Substitutions in a nanobody designed against DsrE

The target was the sulfur reduction protein DsrE from the Terrabacteria group, and the sequence used may represent a single domain of it.

Target sequence: MDSQRVKIAFLIITDDVQRATPGLVMATRLKVNRGADVRVLFFGPGVKLASSGAIDEQLTAMREAGLVPTACTANADQYGVRAEIDSRPIERLAAGAEVAAYATEGYTVLSF

Starting nanobody (VHH): EVQLVESGGGVVQPGGSLRLSCAASGFTLSDYYMYWYRQAAGIERELIASITPSGVTIYVDSVKGRFTISRDNSENTMYLQMNSLRAEDTGLYYCARKPLGKKRKRLAKPYWGQGTLVTVSS

Predicted complex (target, then binder):
């Protein structure tokens, strides 16, 4: 019964790699070790962090686990980092629509 | 040959300031993701600041508002201005460059400098 599957969305707002890393590692572990339905969204300053190269190890680990994070297009444009985001295994989208989908699809949202 | 040479470390009192330099040769510094790391005794190196080719900077919270990363492209040099230094800032400071390229190559080992020592003590 898929209704018992854990559904967790990780909203990464911080640009501090030390704050973000535990969340990114937990997201990967929940996907791999618990079979969770996991989403990761970079929003606000989190998009700047995702573009910085500082979390590329975590991005690679997520991709290898079959987890493709998303990032707010408006923030990527705001910071001038669209190309940097697009060079990574990250899908850009409208963050408002993505967060609304989390609510309608029953995800628990954790913010970092 | 790619080389990174850190300088500017020294002994300062708490509340003092230092400016570290990272002189690069063998590549154009502004084309690369550049990083400052620090290593306290007995601890692994930790990233503290970075600057992207487009000039976007990030900092860990423990240094925000006190440290500023910058670069001078005409001198091919990156800087770390460290103000309001604390005892916890004591350590060996390294600059690093990550390889550019396709996603797989982004995990290749960084090029490191030899480090410059910062000691904050009363």
């Amino acid at each position: 019964m898929d209704s018992q599957r854990v559904k967790i969305a990780f909203l990464i707002i911080t640009d501090d790699v030390q704050r973000a890393t535990p969340g990114l590692v937990m997201a990967t572990r929940l996907k791999v070790n618990r079979g969770a339905d996991v989403r990761v969204l970079f929003f606000g300053p989190g998009v700047k962090l995702a573009s910085s190269g500082a979390i590329d190890e975590q991005l690679t680990a997520m991709r290898e686990a079959g987890l493709v994070p998303t990032a707010c297009t408006a923030n990527a444009d705001q910071y001038g980092v669209r190309a940097e985001i697009d060079s990574r295994p990250i899908e850009r989208l409208a963050a408002g629509a993505e967060v609304a989908a989390y609510a309608t699809e029953g995800y628990t949202v954790l913010s970092f | 040959e790619v080389q990174l040479v850190e300088s500017g470390g020294g002994v300062v009192q708490p509340g003092g300031s230092l400016r570290l330099s990272c002189a690069a040769s063998g590549f154009t510094l502004s084309d690369y993701y550049m990083y400052w790391y620090r290593q306290a005794a007995g601890i692994e190196r930790e990233l503290i600041a970075s600057i992207t080719p487009s000039g976007v900077t990030i900092y860990v919270d423990s240094v925000k508002g006190r440290f500023t990363i910058s670069r001078d492209n005409s001198e091919n040099t990156m800087y770390l201005q460290m103000n309001s230094l604390r005892a916890e800032d004591t350590g060996l400071y390294y600059c690093a460059r990550k390889p550019l390229g396709k996603k797989r190559k982004r995990l290749a080992k960084p090029y490191w400098g030899q480090g410059t020592l910062v000691t904050v003590s009363s």

Numbering runs sequentially along each chain, with no antibody scheme applied. All structures and binding effects described here came from computation, and none was measured.

The site combined helices and loops from three stretches of the target. One held the acidic pair D15 and D16, followed by V17 and Q18. Another ran from K48 through S52, G53 and D56 to R63, and the last from Y79 to P89. In the starting model, the nanobody's framework met the first stretch, while its three CDR loops lay across the other two.

1. The first substitution was K103R in CDR3, where the lysine rested against target S87. It was predicted to be tolerated, ranking about level with the starting design, which remained the running best. The arginine found no lasting partner on the target. Since the charge was preserved and the contact was lost at no clear cost, that contact probably contributed little.

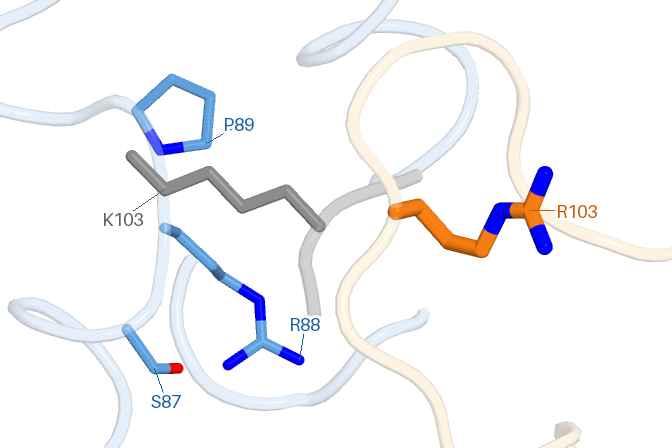
Binder substitution K103R, with the old side chain in gray, the new one in orange, and target S87, R88 and P89 in blue. These views use one predicted model apiece and draw its polar contacts as dashes; the text counts only contacts that most of the models share.

2. I58L changed a CDR2 isoleucine that lay against target K48, L49 and S52. The swap was predicted to be damaging. Leucine retained only the contact with target L49. The two side chains are the same size, but isoleucine branches closer to the backbone, so shape seemed to matter on this helical surface.

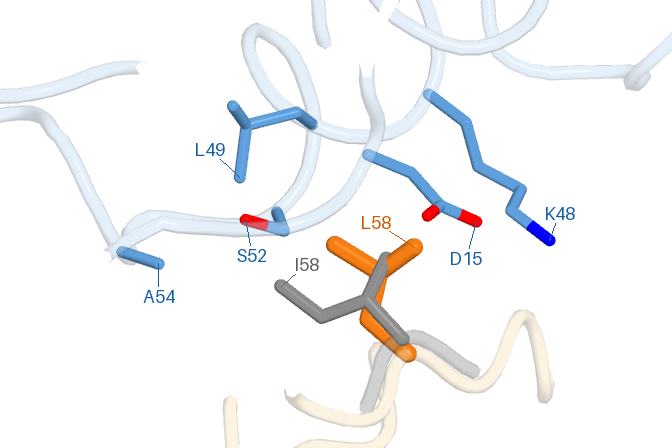
Binder substitution I58L beside target D15, K48, L49, S52 and A54.

3. L100F replaced a CDR3 leucine that had no consistent contact with the target. This was predicted to be tolerated, with no real gain, and was not kept. Phenylalanine also failed to settle on the target, although binder L47 picked up target A54. The larger ring presumably made little difference because it stayed outside the interface.

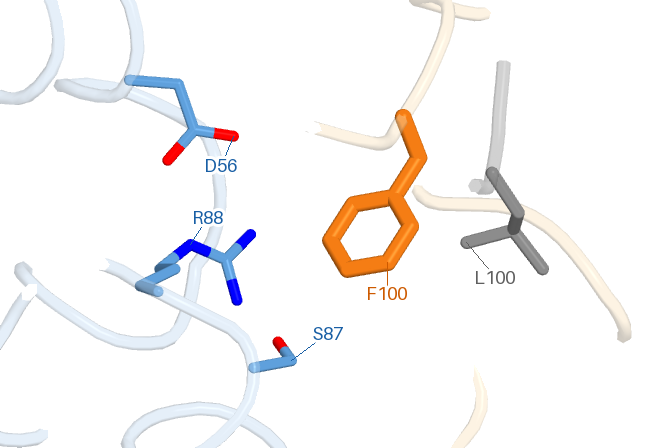
Binder substitution L100F with target D56, S87 and R88.

4. In CDR3, K98Y removed a lysine that hydrogen-bonded to the backbone of target G53. The substitution was predicted to be severely damaging, and the variant could not be placed on the target with confidence. A slender, flexible lysine can bring its amine up to a backbone carbonyl, and a bulky, neutral ring probably could not take over that role.

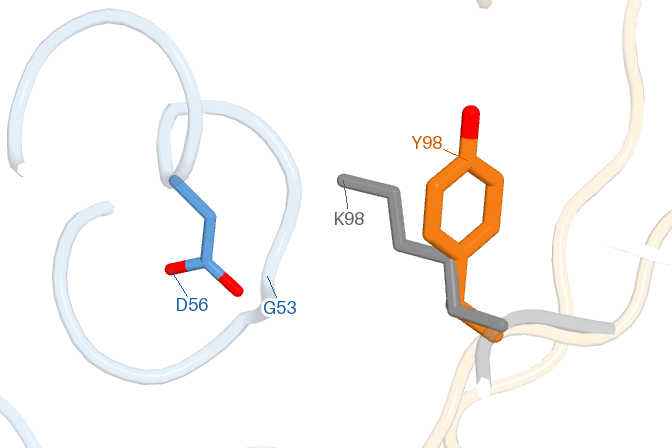
Binder substitution K98Y, with the variant laid onto the earlier design's pose near target G53 and D56.

5. G101P put proline in place of a CDR3 glycine that had no stable target contact. It was predicted to be advantageous, and this design became the running best. The proline sat against target S87 and R88. Elsewhere, binder L47 met target V17, binder I58 left target L49, and binder R104 was no longer near the like charge of target R63. Proline restricts a backbone that glycine leaves mobile, so it may have steadied the loop while adding a small nonpolar surface.

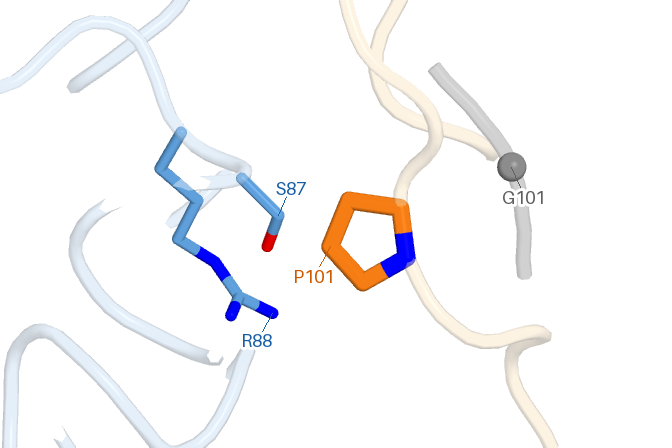
Binder substitution G101P, with the old binder laid onto the new pose beside target S87 and R88.

6. With P101 carried forward, K102Y altered the next CDR3 residue, a lysine that only grazed target S87. The result was predicted to be damaging. Yet the tyrosine nestled against target D56, L59, T60 and P89 and hydrogen-bonded to the D56, L59 and T60 backbone and to T60 itself. Meanwhile, binder K98 lost its hydrogen bond to target G53 and the salt bridge it had formed with target D56, and binder L107 also left D56. The new contacts apparently displaced more valuable ones.

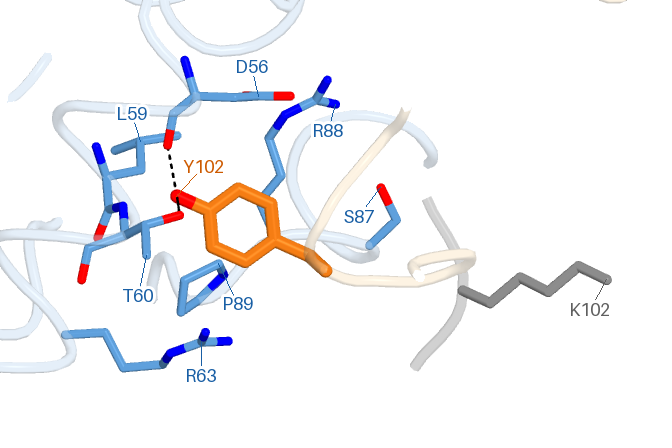
Binder substitution K102Y, with the old binder laid onto the new pose near target residues including D56, L59, T60 and P89.

7. I58T returned to the CDR2 isoleucine, which now touched target K48 and S52. Against the running best, threonine was predicted to be damaging. It reached only target K48. Threonine shares isoleucine's branching but is shorter and more polar, suggesting that the position needed nonpolar bulk as well as shape.

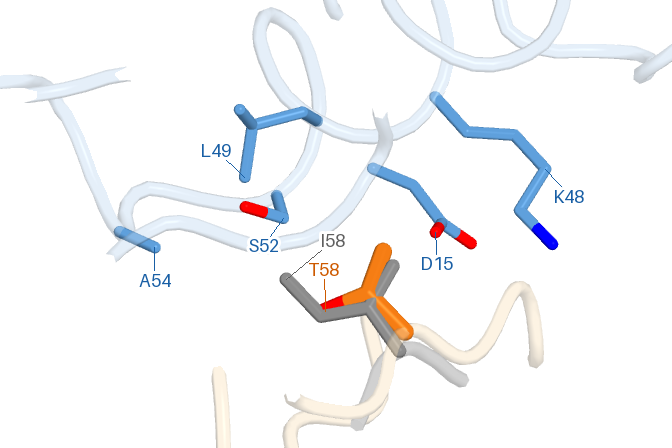
Binder substitution I58T with target D15, K48, L49, S52 and A54.

8. This round combined Y33N and P101I. In CDR1, Y33 leaned on target S52 and R88 and hydrogen-bonded to target R88 and the S51 backbone, while P101 touched target S87 and R88. The pair was predicted to be highly damaging. No reliable binding mode emerged. Asparagine lacks tyrosine's ring and reach, and isoleucine lacks proline's backbone constraint, so either or both could have been responsible.

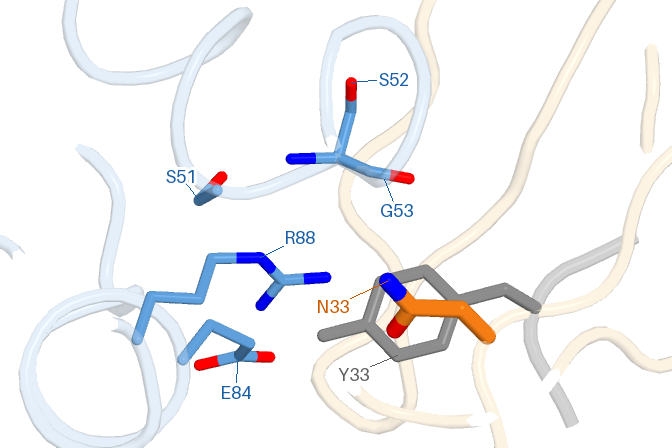
Binder substitution Y33N among target S51, S52, G53, E84 and R88.

9. Y35H came together with P101E. The CDR1 tyrosine hydrogen-bonded to the backbone of target S52 and lay over target G53, and the proline met target S87 and R88. Together they were predicted to be damaging. Histidine kept the G53 contact without the hydrogen bond. Glutamate touched target R88 and D56, placing two acids close together. Binder K98 and L107 both lost target D56, although binder T52 gained target S52. Repulsion and the missing hydrogen bond were both plausible causes and could not be separated.

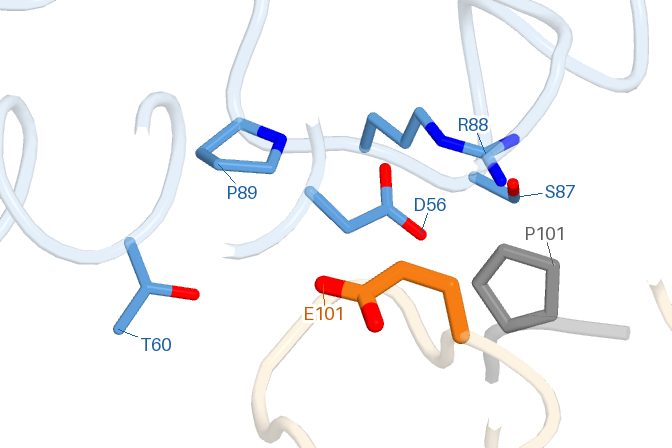
Binder substitution P101E with target D56, T60, S87, R88 and P89.

10. K98L and L107F were made together in CDR3. The lysine bonded to the target G53 backbone and paired with target D56, and the leucine lay against target D56, L59 and P89. This combination was predicted to be strongly damaging. L98 merely brushed target D56, F107 contacted target D56, L59, T60 and R88, and binder Y35 came off target G53. Leucine cannot make either of lysine's polar interactions, a likely cost given round 4, but phenylalanine may have contributed too.

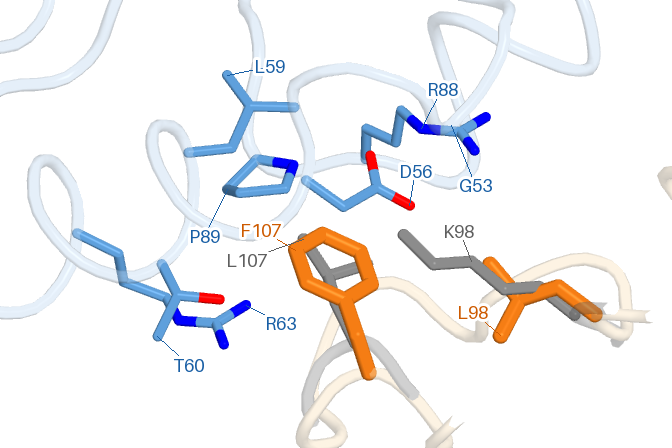
Binder substitutions L107F and K98L near target residues including G53, D56, L59, T60 and R88.

11. P101K exchanged the proline lying against target S87 and R88 for lysine. The exchange was predicted to be damaging. Lysine held no steady contact. Although binder Y33 gained target G53, binder Y35 and K98 lost their hydrogen bonds to the target backbone, and binder L107 left target D56. Such scattered losses fitted the idea that proline helped position other interface residues.

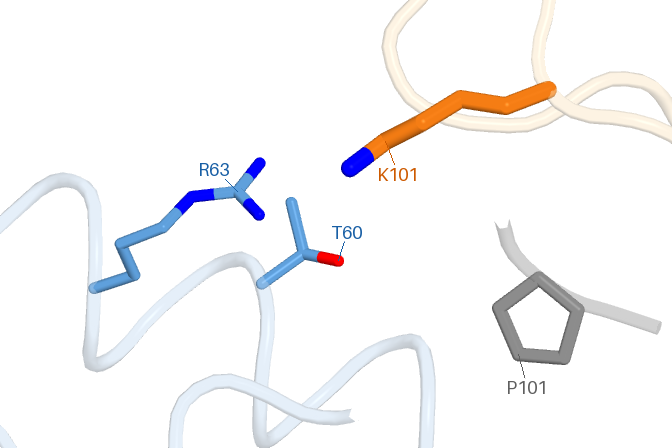
Binder substitution P101K, with the old binder laid onto the new pose near target T60 and R63.

12. P101S placed a small polar residue at the same position, where proline met target S87 and R88. Serine, too, was predicted to be damaging. It did not engage the target, and again binder K98 lost its bond to target G53 and binder L107 lost target D56. With both short and long replacements faring worse, the missing ring was a likelier cause than side-chain size.

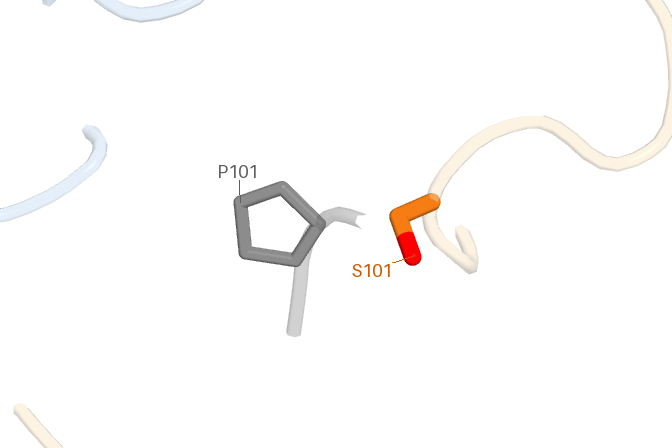
Binder substitution P101S, with the old binder laid onto the new pose and no target residue close enough to be drawn.

13. L107W enlarged the CDR3 leucine that contacted target D56, L59 and P89. The larger residue was predicted to be damaging. Tryptophan made no persistent contact, binder K98 lost its salt bridge to target D56, and binder P101 slipped off target S87. The indole was probably too large for the space, disturbing the rest of the loop.

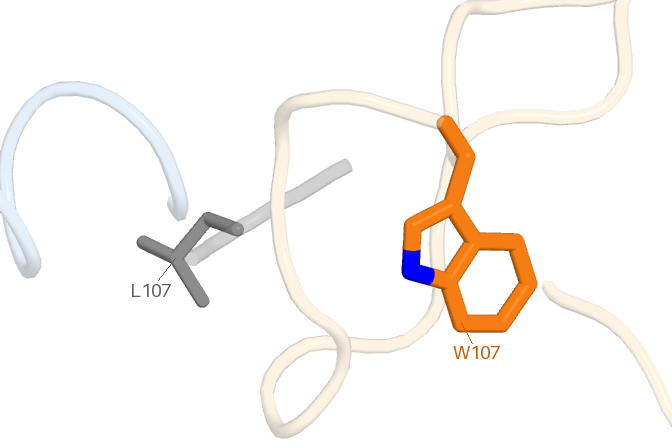
Binder substitution L107W, with the old binder laid onto the new pose and no target residue near enough to show.

14. T57N and I58L changed adjacent CDR2 residues. The threonine only skimmed target K48, while the isoleucine rested on target K48 and S52. The double substitution was predicted to be damaging. Asparagine stayed just as marginal, leucine touched target D15, K48, L49 and S52, and binder Y33 stopped packing against target R88. The contacts did not clearly explain the result, though it agreed with round 2, where I58L stood alone.

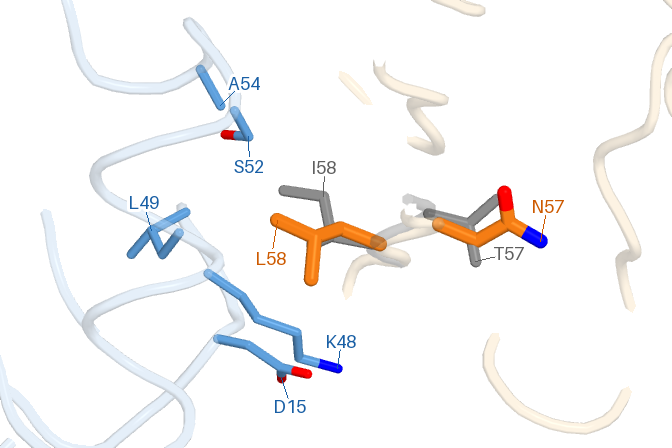
Binder substitutions I58L and T57N with target D15, K48, L49, S52 and A54.

15. L100F was paired with R104G, both at CDR3 positions without a stable target contact. The pair was predicted to be advantageous and joined P101 in the running best. Phenylalanine now lay against target A83 and E84, glycine lightly touched target R63, and binder Y33 lost its packing on target R88 but kept the hydrogen bond. The ring could have added useful surface, while glycine could have eased the loop's turn or reduced its positive charge near target R63. This round alone could not assign the credit.

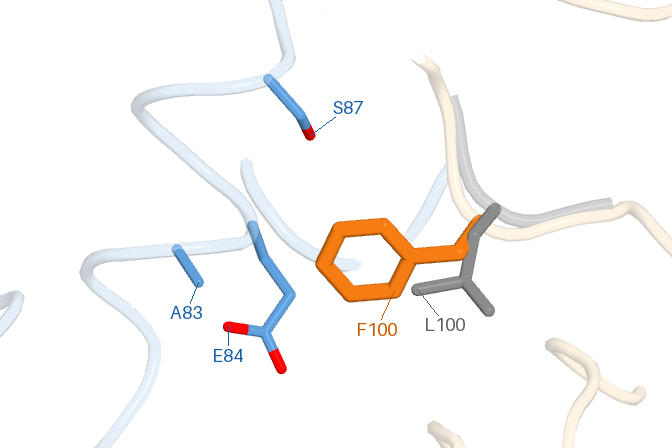
Binder substitution L100F beside target A83, E84 and S87.

16. Next came Y33F with P101I. The tyrosine touched target S52 and hydrogen-bonded to target R88 and the S51 backbone, and the proline still met target S87 and R88. Their joint replacement was predicted to be severely damaging. The complex could not be modelled with confidence. Keeping an aromatic ring at position 33 did not avert the drop seen in round 8, but both rounds included P101I, so the tyrosine hydroxyl could not be singled out.

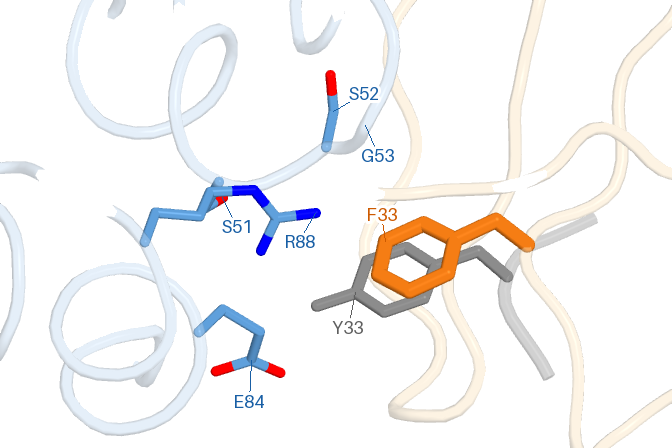
Binder substitution Y33F among target S51, S52, G53, E84 and R88.

17. F100A trimmed away the CDR3 ring that lay against target A83 and E84. Alanine was predicted to be tolerated, leaving the running best unchanged. It had no regular target contact, while binder Y33 regained its packing on target R88 and lost its bond to the target S51 backbone. The ring therefore looked dispensable. Together with round 3, this pointed toward R104G as the likelier source of the gain in round 15, although that substitution was never made alone.

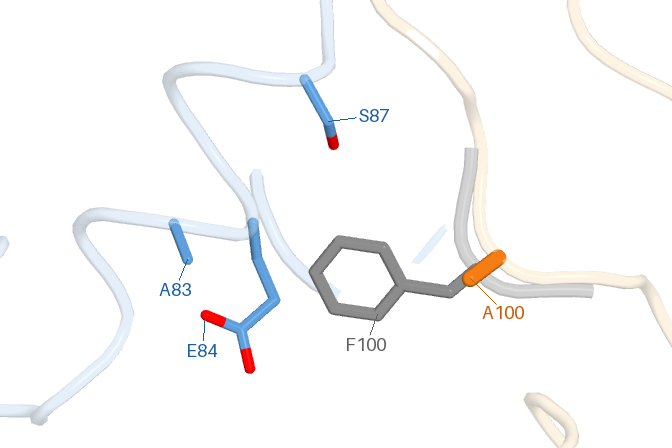
Binder substitution F100A with target A83, E84 and S87.

The best design overall came from round 15 and carried L100F, G101P and R104G. It was predicted to be far better than the starting nanobody, and its interface was modelled with confidence.

Final nanobody: EVQLVESGGGVVQPGGSLRLSCAASGFTLSDYYMYWYRQAAGIERELIASITPSGVTIYVDSVKGRFTISRDNSENTMYLQMNSLRAEDTGLYYCARKPFPKKGKRLAKPYWGQGTLVTVSS

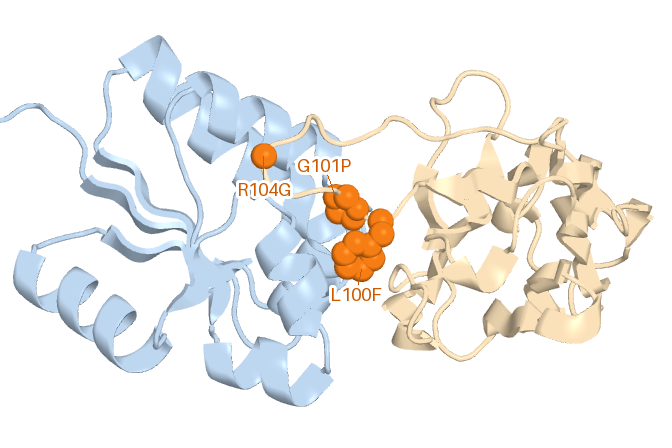
The whole final complex, with the target in pale blue, the binder in pale orange, and the side chains that differ from the start as orange spheres.

Against this target, the predictions favored a CDR3 with proline at 101 against target S87 and R88, lysine at 98 reaching the target G53 backbone and D56, and a moderately sized nonpolar leucine at 107 against target D56 and L59. Glycine at 104 was probably helpful. Position 100 accepted small or large nonpolar residues, and position 103 accepted either lysine or arginine.

In CDR2, they favored isoleucine at 58, lying on target K48 and S52, over leucine or threonine. In CDR1, tyrosines at 33 and 35 supplied packing and hydrogen bonds around target S51 to G53 and R88, though they were only replaced alongside P101. Binder V56 against target K48 and V81, and framework residues E46, L47, V60, D61 and K64 against target D15 to Q18, completed the interface but went untested.

The predictions disfavored replacing P101, putting a neutral residue at 98, and introducing tyrosine at 102 or tryptophan at 107. Extra contacts alone did not bring better predicted binding, particularly when they came at the expense of binder K98's interactions with target G53 and D56.